# Mutating a minibinder against ribosomal protein uL22

The binder covered a largely helical patch of large ribosomal subunit protein uL22, where methionine, leucine, alanine and phenylalanine side chains lay among glutamates and short polar loops. The design, an 88-residue minibinder, met this surface mainly with its second and fourth helices.

Target sequence: MSKALLRFVRLSPTKARLIARQIQGMNAELAIASLEFTPNKAARVLSKVVASAVANGSLDAKSALIVSCRVDAGPVLRRSIPRAKGRATAIRKPTSHVFVEVAEGKEMKSSKSHKKNQAEGK

Starting binder: GPEDVDLDDPDAFEAYLLAQPSAMQQGAQMLLLLDRMARQGRRVSRRIRRIVRRQFRRVRRHGRRAGYSRRKVRRFIRVARRLFRRLQ

Predicted structure:
């Protein structure tokens, strides 16, 4: 089990969680490849954090699985932009904390992992 | 979202990919769909196989023009091909 944490990233937790959900449970190599061709900041950040988690454990990305990918809301930075007639507009700058855990996956030996409980799906 | 795509419908698969703004984003989303197929134990139809092969060509053709290094393009193709072979 190996992990990486990146805190205080200028990144919307809502947007980052969408991507984190998509890569949860994926092989790390596959996840990195997909994220690298996704042109947004959340994808770039998550790709780097996944790669760091793999490197921290000296794992092989080909066999590493993303066991957990979580995004927590960090502090929201607030700013004011002056406007006409003495008014000011509040601007919110969200931040996030990104956690990724990876572990060596069992490639072939866990092929019976699907729950055969479907019973009523018919 | 890619999780909403009906994987039993090649028309839905293709329509989802074509809705993406670029060949590279189509490739990224295709990898997510193929991963879902593999994890669900699905097989790819002839039609989806054709769509995937076309997408490989587009990634190779447009990847450098889109600003991605040769190394990143090559890695994507290698990874995607390995996953695709598991679905045969």
């Amino acid at each position: 089990m190996s992990k990486a944490l990146l805190r205080f990233v200028r990144l919307s937790p809502t947007k980052a969680r969408l991507i984190a959900r998509q890569i949860q449970g994926m092989n790390a190599e596959l996840a990195i490849a997909s994220l690298e061709f996704t042109p947004n900041k959340a994808a770039r950040v998550l790709s780097k954090v996944v790669a760091s988690a793999v490197a921290n454990g000296s794992l092989d990305a080909k066999s590493a699985l993303i066991v957990s990918c979580r995004v927590d809301a960090g502090p929201v930075l607030r700013r004011s932009i002056p406007r006409a007639k003495g008014r000011a507009t509040a601007i919110r700058k969200p931040t996030s904390h990104v956690f990724v855990e990876v572990a060596e996956g069992k490639e072939m030996k866990s092929s019976k992992s699907h729950k055969k409980n479907q019973a009523e799906g018919k | 979202g890619p999780e909403d795509v009906d994987l039993d419908d090649p028309d839905a698969f293709e329509a989802y990919l074509l809705a993406q703004p670029s060949a590279m984003q189509q490739g990224a989303q295709m990898l997510l769909l193929l991963d879902r197929m593999a994890r669900q134990g699905r097989r790819v139809s002839r039609r989806i196989r054709r769509i995937v092969r076309r997408q490989f060509r587009r990634v190779r053709r447009h990847g450098r023009r889109a600003g991605y290094s040769r190394r990143k393009v090559r890695r994507f193709i290698r990874v995607a091909r390995r996953l695709f072979r598991r679905l045969q």

All structures and changes in binding described here were computed, and none was measured. Each step mutated the running best, initially the starting binder, and was compared with it. Mutations always refer to the binder.

## Step 1: R86S

R86, on helix 4, had no steady contact with the target. With serine there, the design ranked about the same and was not kept. S86 only grazed target K109, and binder R39 lost a hydrogen bond to the backbone of target Q24. The arginine apparently contributed little.

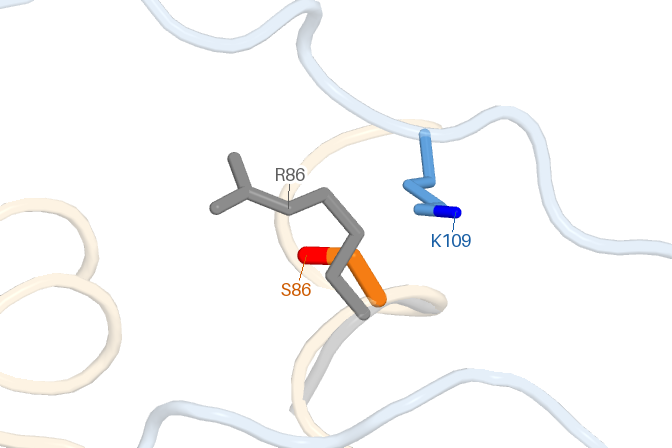
R86S near target K109, with the old binder overlaid on the new pose, the old side chain gray, the new one orange and target residues blue. Throughout, dashed lines are the polar contacts of just the one model drawn; only those that persist from model to model count as bonds in the text.

## Step 2: V79I

V79, on helix 4, rested against target E29, L30 and A33. Isoleucine was predicted to bind more tightly, and this design became the running best.

I79 touched target E29 and A33, while binder L31 and D35 picked up target L30. The extra carbon may have improved the packing enough to outweigh two losses: the R39 hydrogen bond to target Q24 and binder R78's salt bridge with target E29.

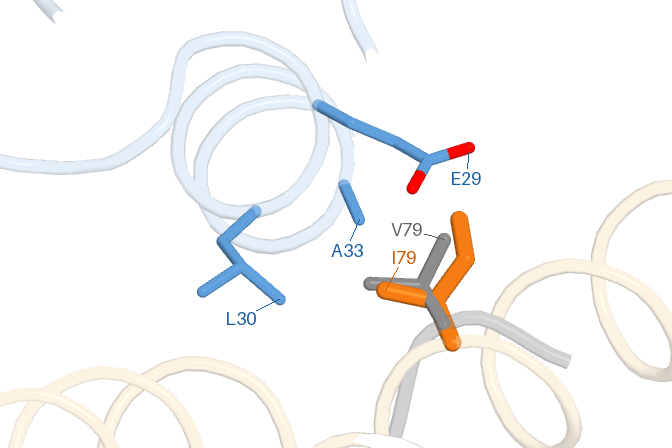
V79I with target E29, L30 and A33.

## Step 3: M24I

M24, on helix 2, lay against target F37. Isoleucine ranked far worse. It still touched F37, so the contacts do not explain the drop. Possibly flexible methionine fitted around the ring in a way that a stiffer, branched side chain could not.

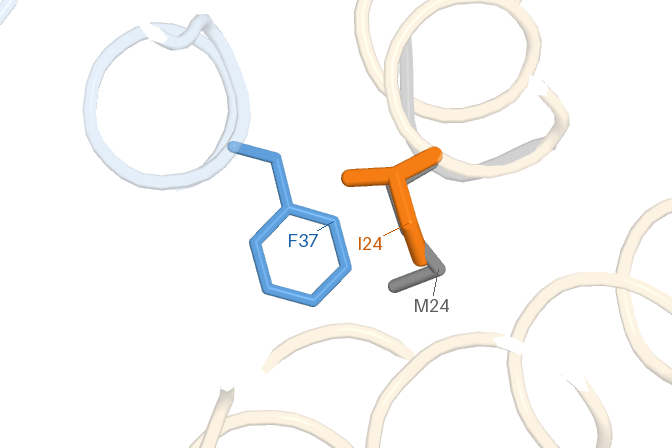
M24I beside target F37.

## Step 4: Q29Y + L32Q + Y68D

On helix 2, Q29 brushed target Q22, and L32 packed against target Q22 and M26. Y68, in a loop, leaned on target F37. The combination was disfavored by the calculation.

Y29 packed against Q22, and Q32 kept M26 while hydrogen bonding to target S34. However, D68 had no steady partner, and binder Q25 lost target P39. Reduced nonpolar contact was a plausible cause, though no single mutation could be blamed.

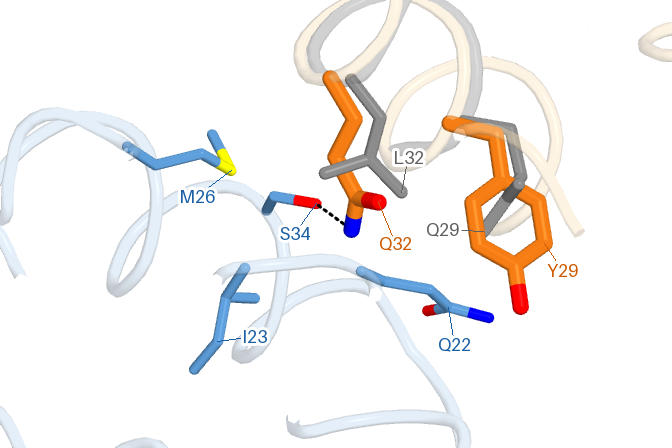
L32Q and Q29Y with target Q22, M26 and S34.

## Step 5: Q25E

Q25, on helix 2, sat against target P39. The predicted effect of glutamate was positive, and it joined V79I in the running best. E25 touched the same proline, leaving the gain unexplained by contacts. A negative charge may have suited a target that is positively charged overall.

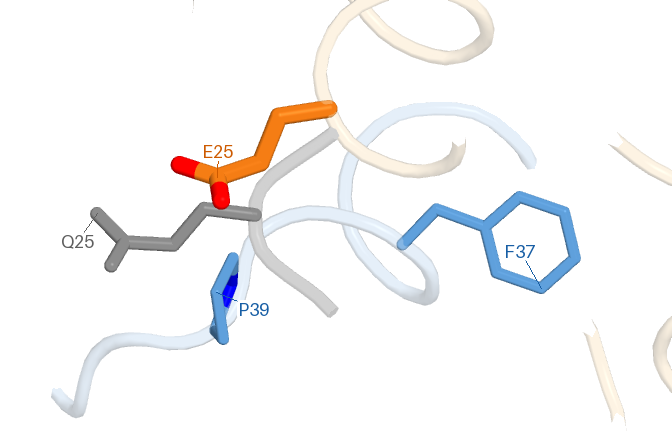
Q25E with target F37 and P39.

## Step 6: L31T + R39W + R85W

On helix 2, L31 covered target L30, A33 and S34, while R39 skimmed target Q24, G25 and M26. R85, on helix 4, had no steady contact. This design was predicted to bind far more weakly.

T31 kept L30 and hydrogen bonded to S34, but neither tryptophan found a partner. The pose shifted: binder A28 lost its contact with target F37 and its hydrogen bond to S34, and binder I79 left A33. Replacing a central leucine with a small polar residue may have unseated the helix, although the mutation was not tested alone.

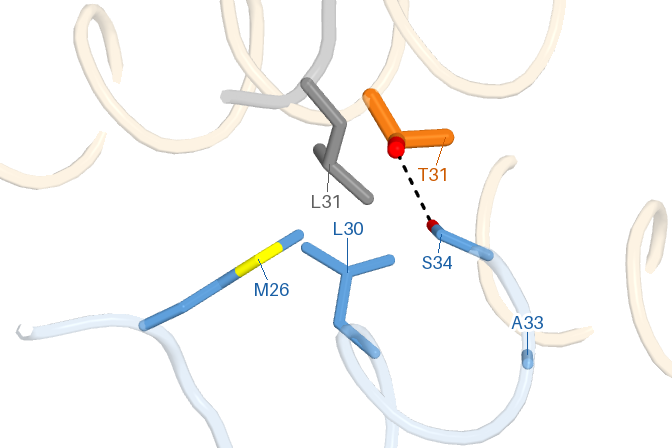
L31T with target M26, L30, A33 and S34.

## Step 7: L32I + L83A + R86S

L32 touched target Q22 and M26. On helix 4, L83 met target L30, and R86 by now reached target M108. Together the mutations ranked better, and all three entered the running best.

I32 kept M26, A83 kept L30, and S86 kept M108. Binder L31 lost L30, but binder Q29 gained a hydrogen bond to Q22, D35 gained one to the backbone of target N27, and R39 settled against target G25. The reshaped side chains may have let helix 2 sit closer to the target's loop. R86S had been neutral in an earlier background, but the credit could not be divided.

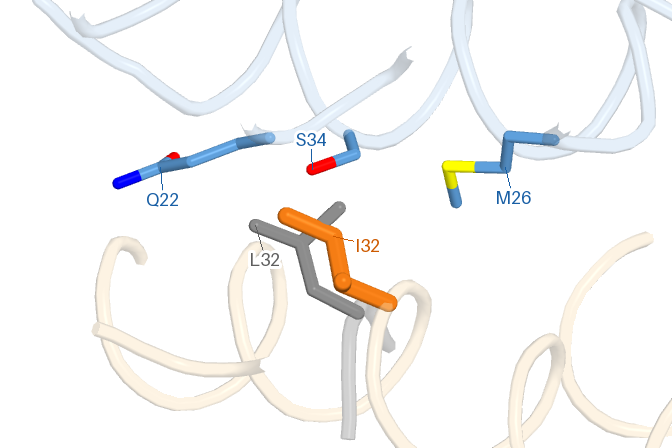
L32I with target Q22, M26 and S34.

## Step 8: R39Q + K72M + R75Q

R39 lay against target G25. On helix 4, K72 grazed target F37, and R75 formed a salt bridge with target E36. The calculation showed no clear preference, so the running best stood.

Q39 hydrogen bonded to the G25 backbone, M72 remained marginal, and Q75 lost the salt bridge. Either these contacts mattered little or the changes offset each other.

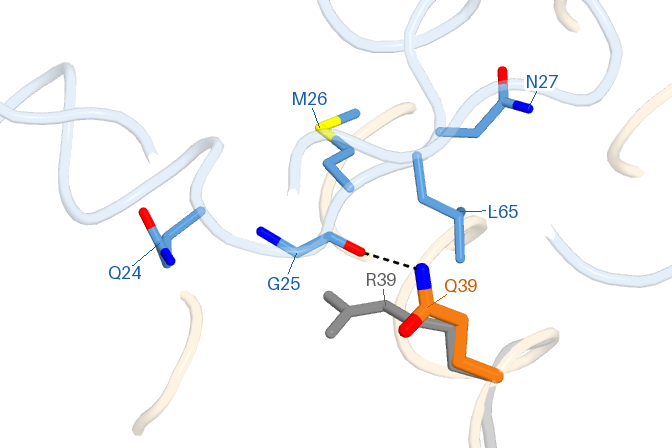
R39Q with target Q24, G25, M26 and N27.

## Step 9: I32N + R75L + F76D

I32 touched target M26, R75 paired with target E36, and F76, on helix 4, covered target A33 and F37. The predicted effect was strongly negative.

N32 kept M26 and hydrogen bonded to target S34, while L75 had no steady contact. D76 still met F37 but lost A33 and brought its charge close to E36. Trading an aromatic ring for likely repulsion was the leading suspect among the three, and new binder contacts with F37 did not compensate.

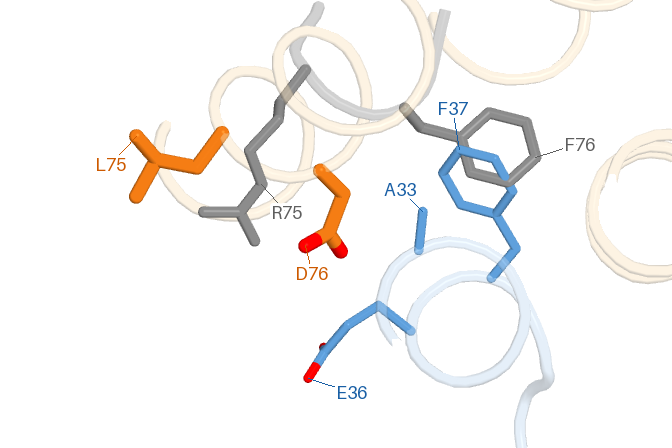
F76D and R75L with target A33, E36 and F37.

## Step 10: A28P + Q29R + Y68W

A28, on helix 2, nestled against target S34 and F37, with a backbone hydrogen bond to S34. Q29 hydrogen bonded to target Q22, and Y68 touched F37. The set was expected to hurt binding substantially.

P28 kept alanine's contacts and added target T38, W68 stayed on F37, and R29 lost Q22. Binder M24, E25 and F76 lost target F37, P39 and A33, respectively. Proline, which lacks the amide hydrogen used in helical bonding, may have distorted helix 2, though the other mutations could have contributed.

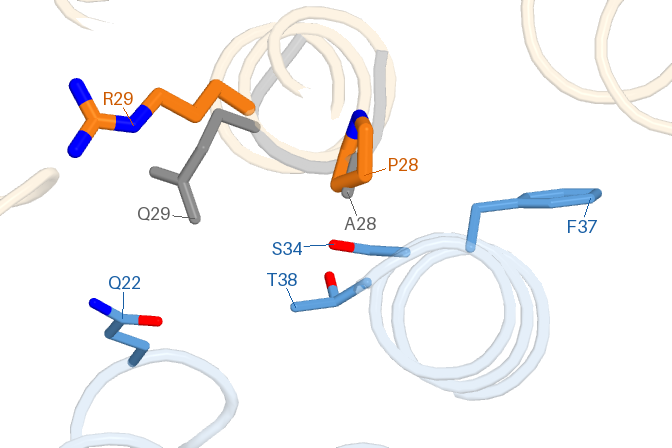
A28P and Q29R with target Q22, S34, F37 and T38.

## Step 11: A28D

Here A28, tucked against target S34 and F37, was changed alone. Aspartate ranked far worse, and the binder could no longer be placed with confidence. No new contacts could be trusted, but the site probably could not accommodate a larger, charged group.

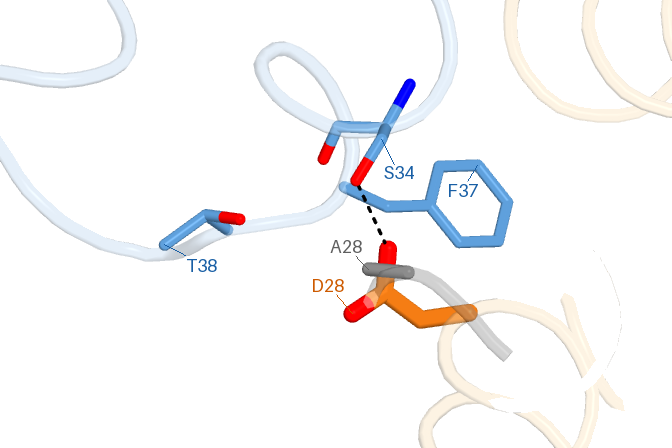
A28D with target S34, F37 and T38.

## Step 12: E3Y + E25F + D35A

E3, in a loop near the binder's start, brushed target R21, and E25 touched target P39. D35, on helix 2, met target M26 and L30 and hydrogen bonded to the target's N27 backbone. The calculation strongly disfavored this trio.

Y3 packed against R21 and target Q22 and bonded to the R21 backbone, while F25 touched P39 and target T38. A35 kept only M26, and binder R39 lost target G25. Losing the D35 hydrogen bond, or three negative charges at once, may have outweighed the added aromatic contacts.

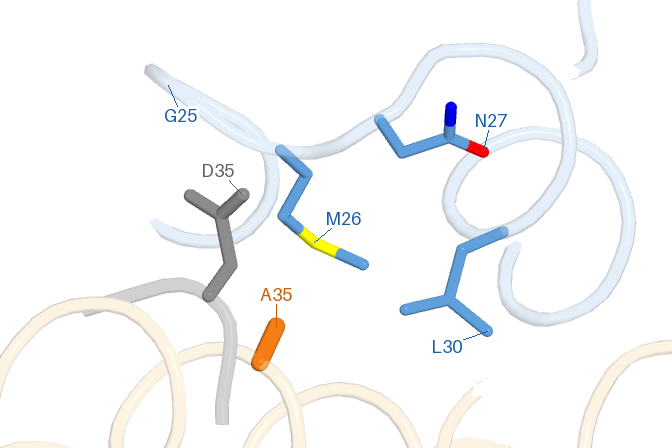
D35A with target G25, M26, N27 and L30.

## Step 13: Y68I

Y68 leaned on target F37 from its loop. Isoleucine left predicted binding essentially unchanged and was not adopted. It also reached F37, suggesting that this contact did not require an aromatic ring.

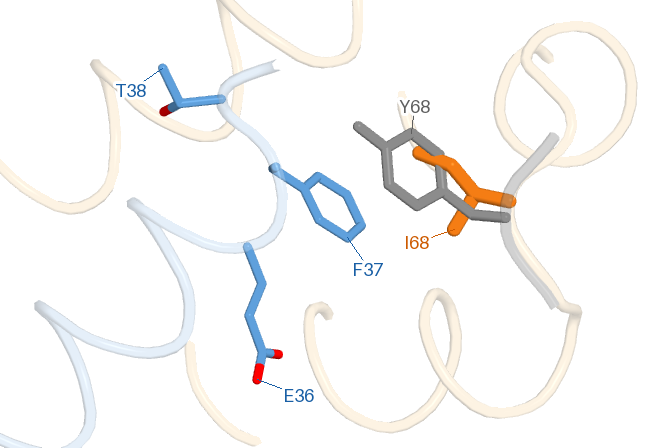
Y68I with target E36, F37 and T38.

## Step 14: I79D

I79 packed against target E29 and A33. Aspartate was predicted to bind more weakly. It lost A33 and placed a negative charge beside E29, so poorer packing and repulsion probably acted together.

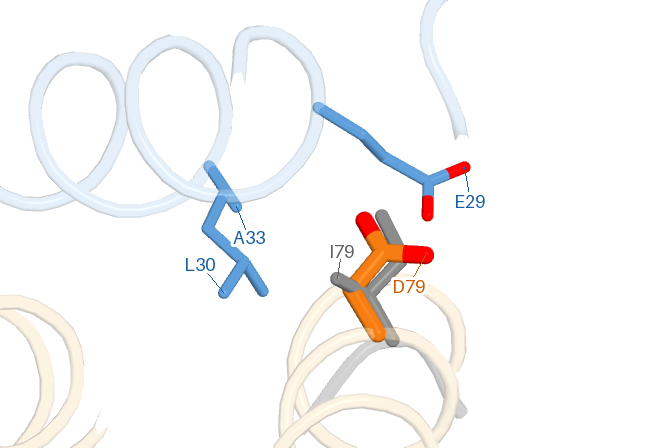
I79D with target E29, L30 and A33.

## Step 15: R39T

R39 rested on target G25. Threonine ranked about level with the running best, which stayed. T39 made no steady contact, implying that the G25 contact was dispensable.

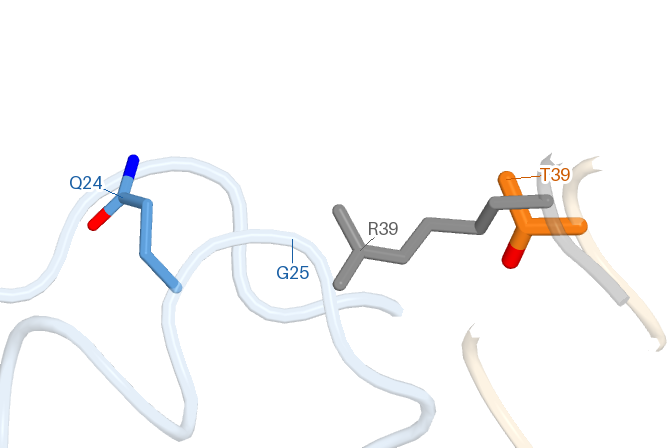
R39T near target Q24 and G25.

## Step 16: R75N

R75 formed the salt bridge with target E36. The predicted effect of asparagine was negligible, and it was not kept. N75 had no steady partner, so, as step 8 had suggested, the bridge seemed to add little. Water competes effectively for charges, which often limits the value of such pairs.

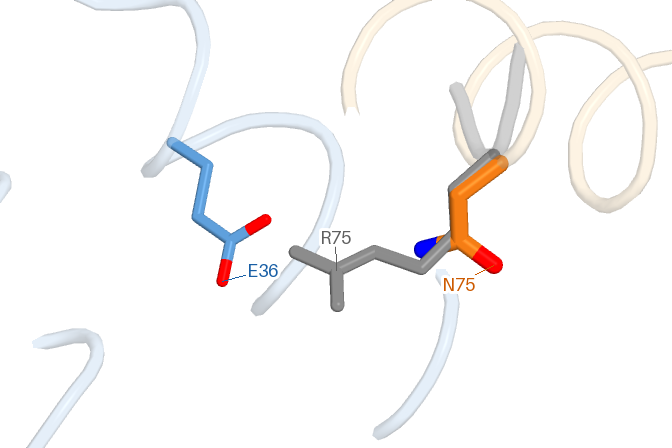
R75N near target E36.

## Step 17: S86Q

S86 touched target M108. Glutamine was expected neither to help nor to hurt, and serine stayed. Q86 lost the contact, which was probably peripheral.

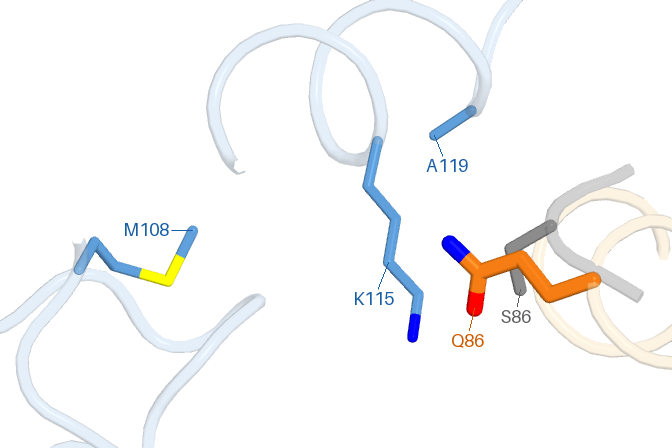
S86Q with target M108, K115 and A119.

## Step 18: A28E

A28 sat close against target S34 and F37. With glutamate, the design ranked far worse. As with aspartate, no reliable binding arrangement emerged, supporting the inference that this spot could not take added bulk and negative charge.

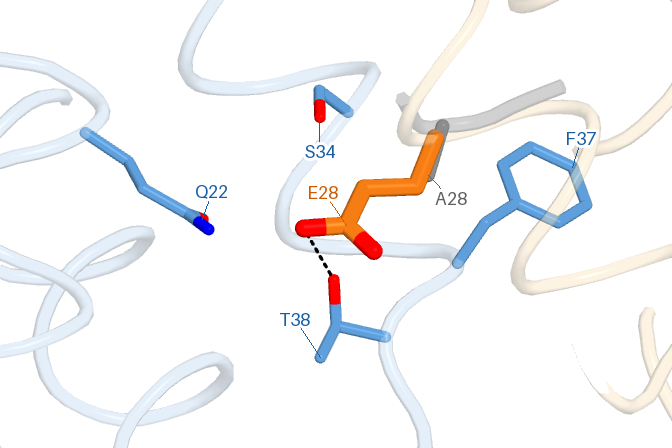
A28E with target Q22, S34, F37 and T38.

## Step 19: V73L + R75N + S86L

V73, on helix 4, grazed target F37, R75 paired with target E36, and S86 touched target M108. The ranking hardly moved, and the running best was retained.

L73 and binder V59 packed against F37, L86 kept M108, and N75 lost its salt bridge, while binder R82 gained one with target E107. These added contacts evidently brought no net predicted benefit.

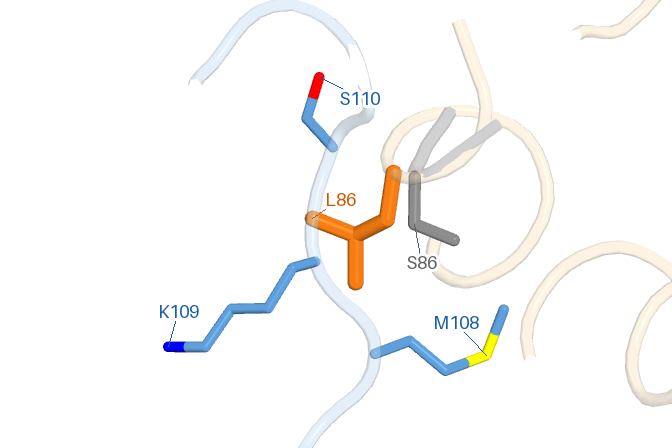
S86L with target M108, K109 and S110.

## The final design

The best design came from step 7 and carried Q25E + L32I + V79I + L83A + R86S. It ranked far better than the start, and its interface was predicted with confidence.

Final binder: GPEDVDLDDPDAFEAYLLAQPSAMEQGAQMLILLDRMARQGRRVSRRIRRIVRRQFRRVRRHGRRAGYSRRKVRRFIRIARRAFRSLQ

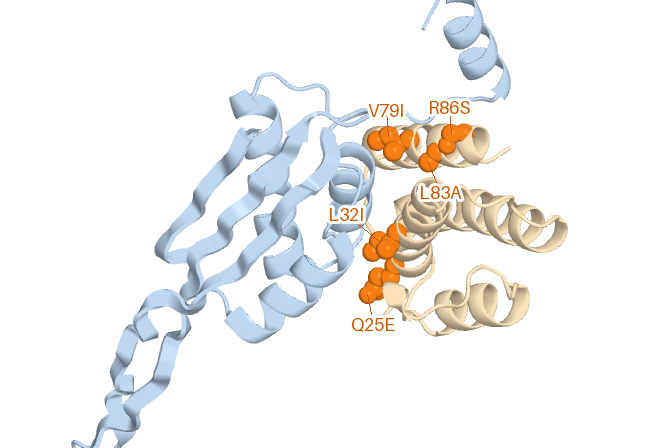
The final complex, with the target pale blue, the binder pale orange and the side chains that differ from the start as orange spheres.

## What this target wants from a binder

The predictions favored close nonpolar packing over target M26, L30, A33 and F37. The clearest preferences on the binder came from single mutations: methionine over isoleucine at 24, glutamate over glutamine at 25, alanine over either acid at 28, and isoleucine over valine or aspartate at 79.

Combined mutations gave less certain support for binder L31, I32 and F76 as the rest of the core, a small residue at 83, and Q29 and D35 as hydrogen bonding partners for target Q22 and N27. Binder positions 39, 68, 75 and 86 each tolerated substitutions without a predicted gain.

The calculations argued against acids at binder position 28 or facing target E29 and E36, and probably against proline within helix 2. Designs that traded nonpolar binder residues at 31 or 32 for a hydrogen bond to target S34 all ranked worse, although each carried other mutations too.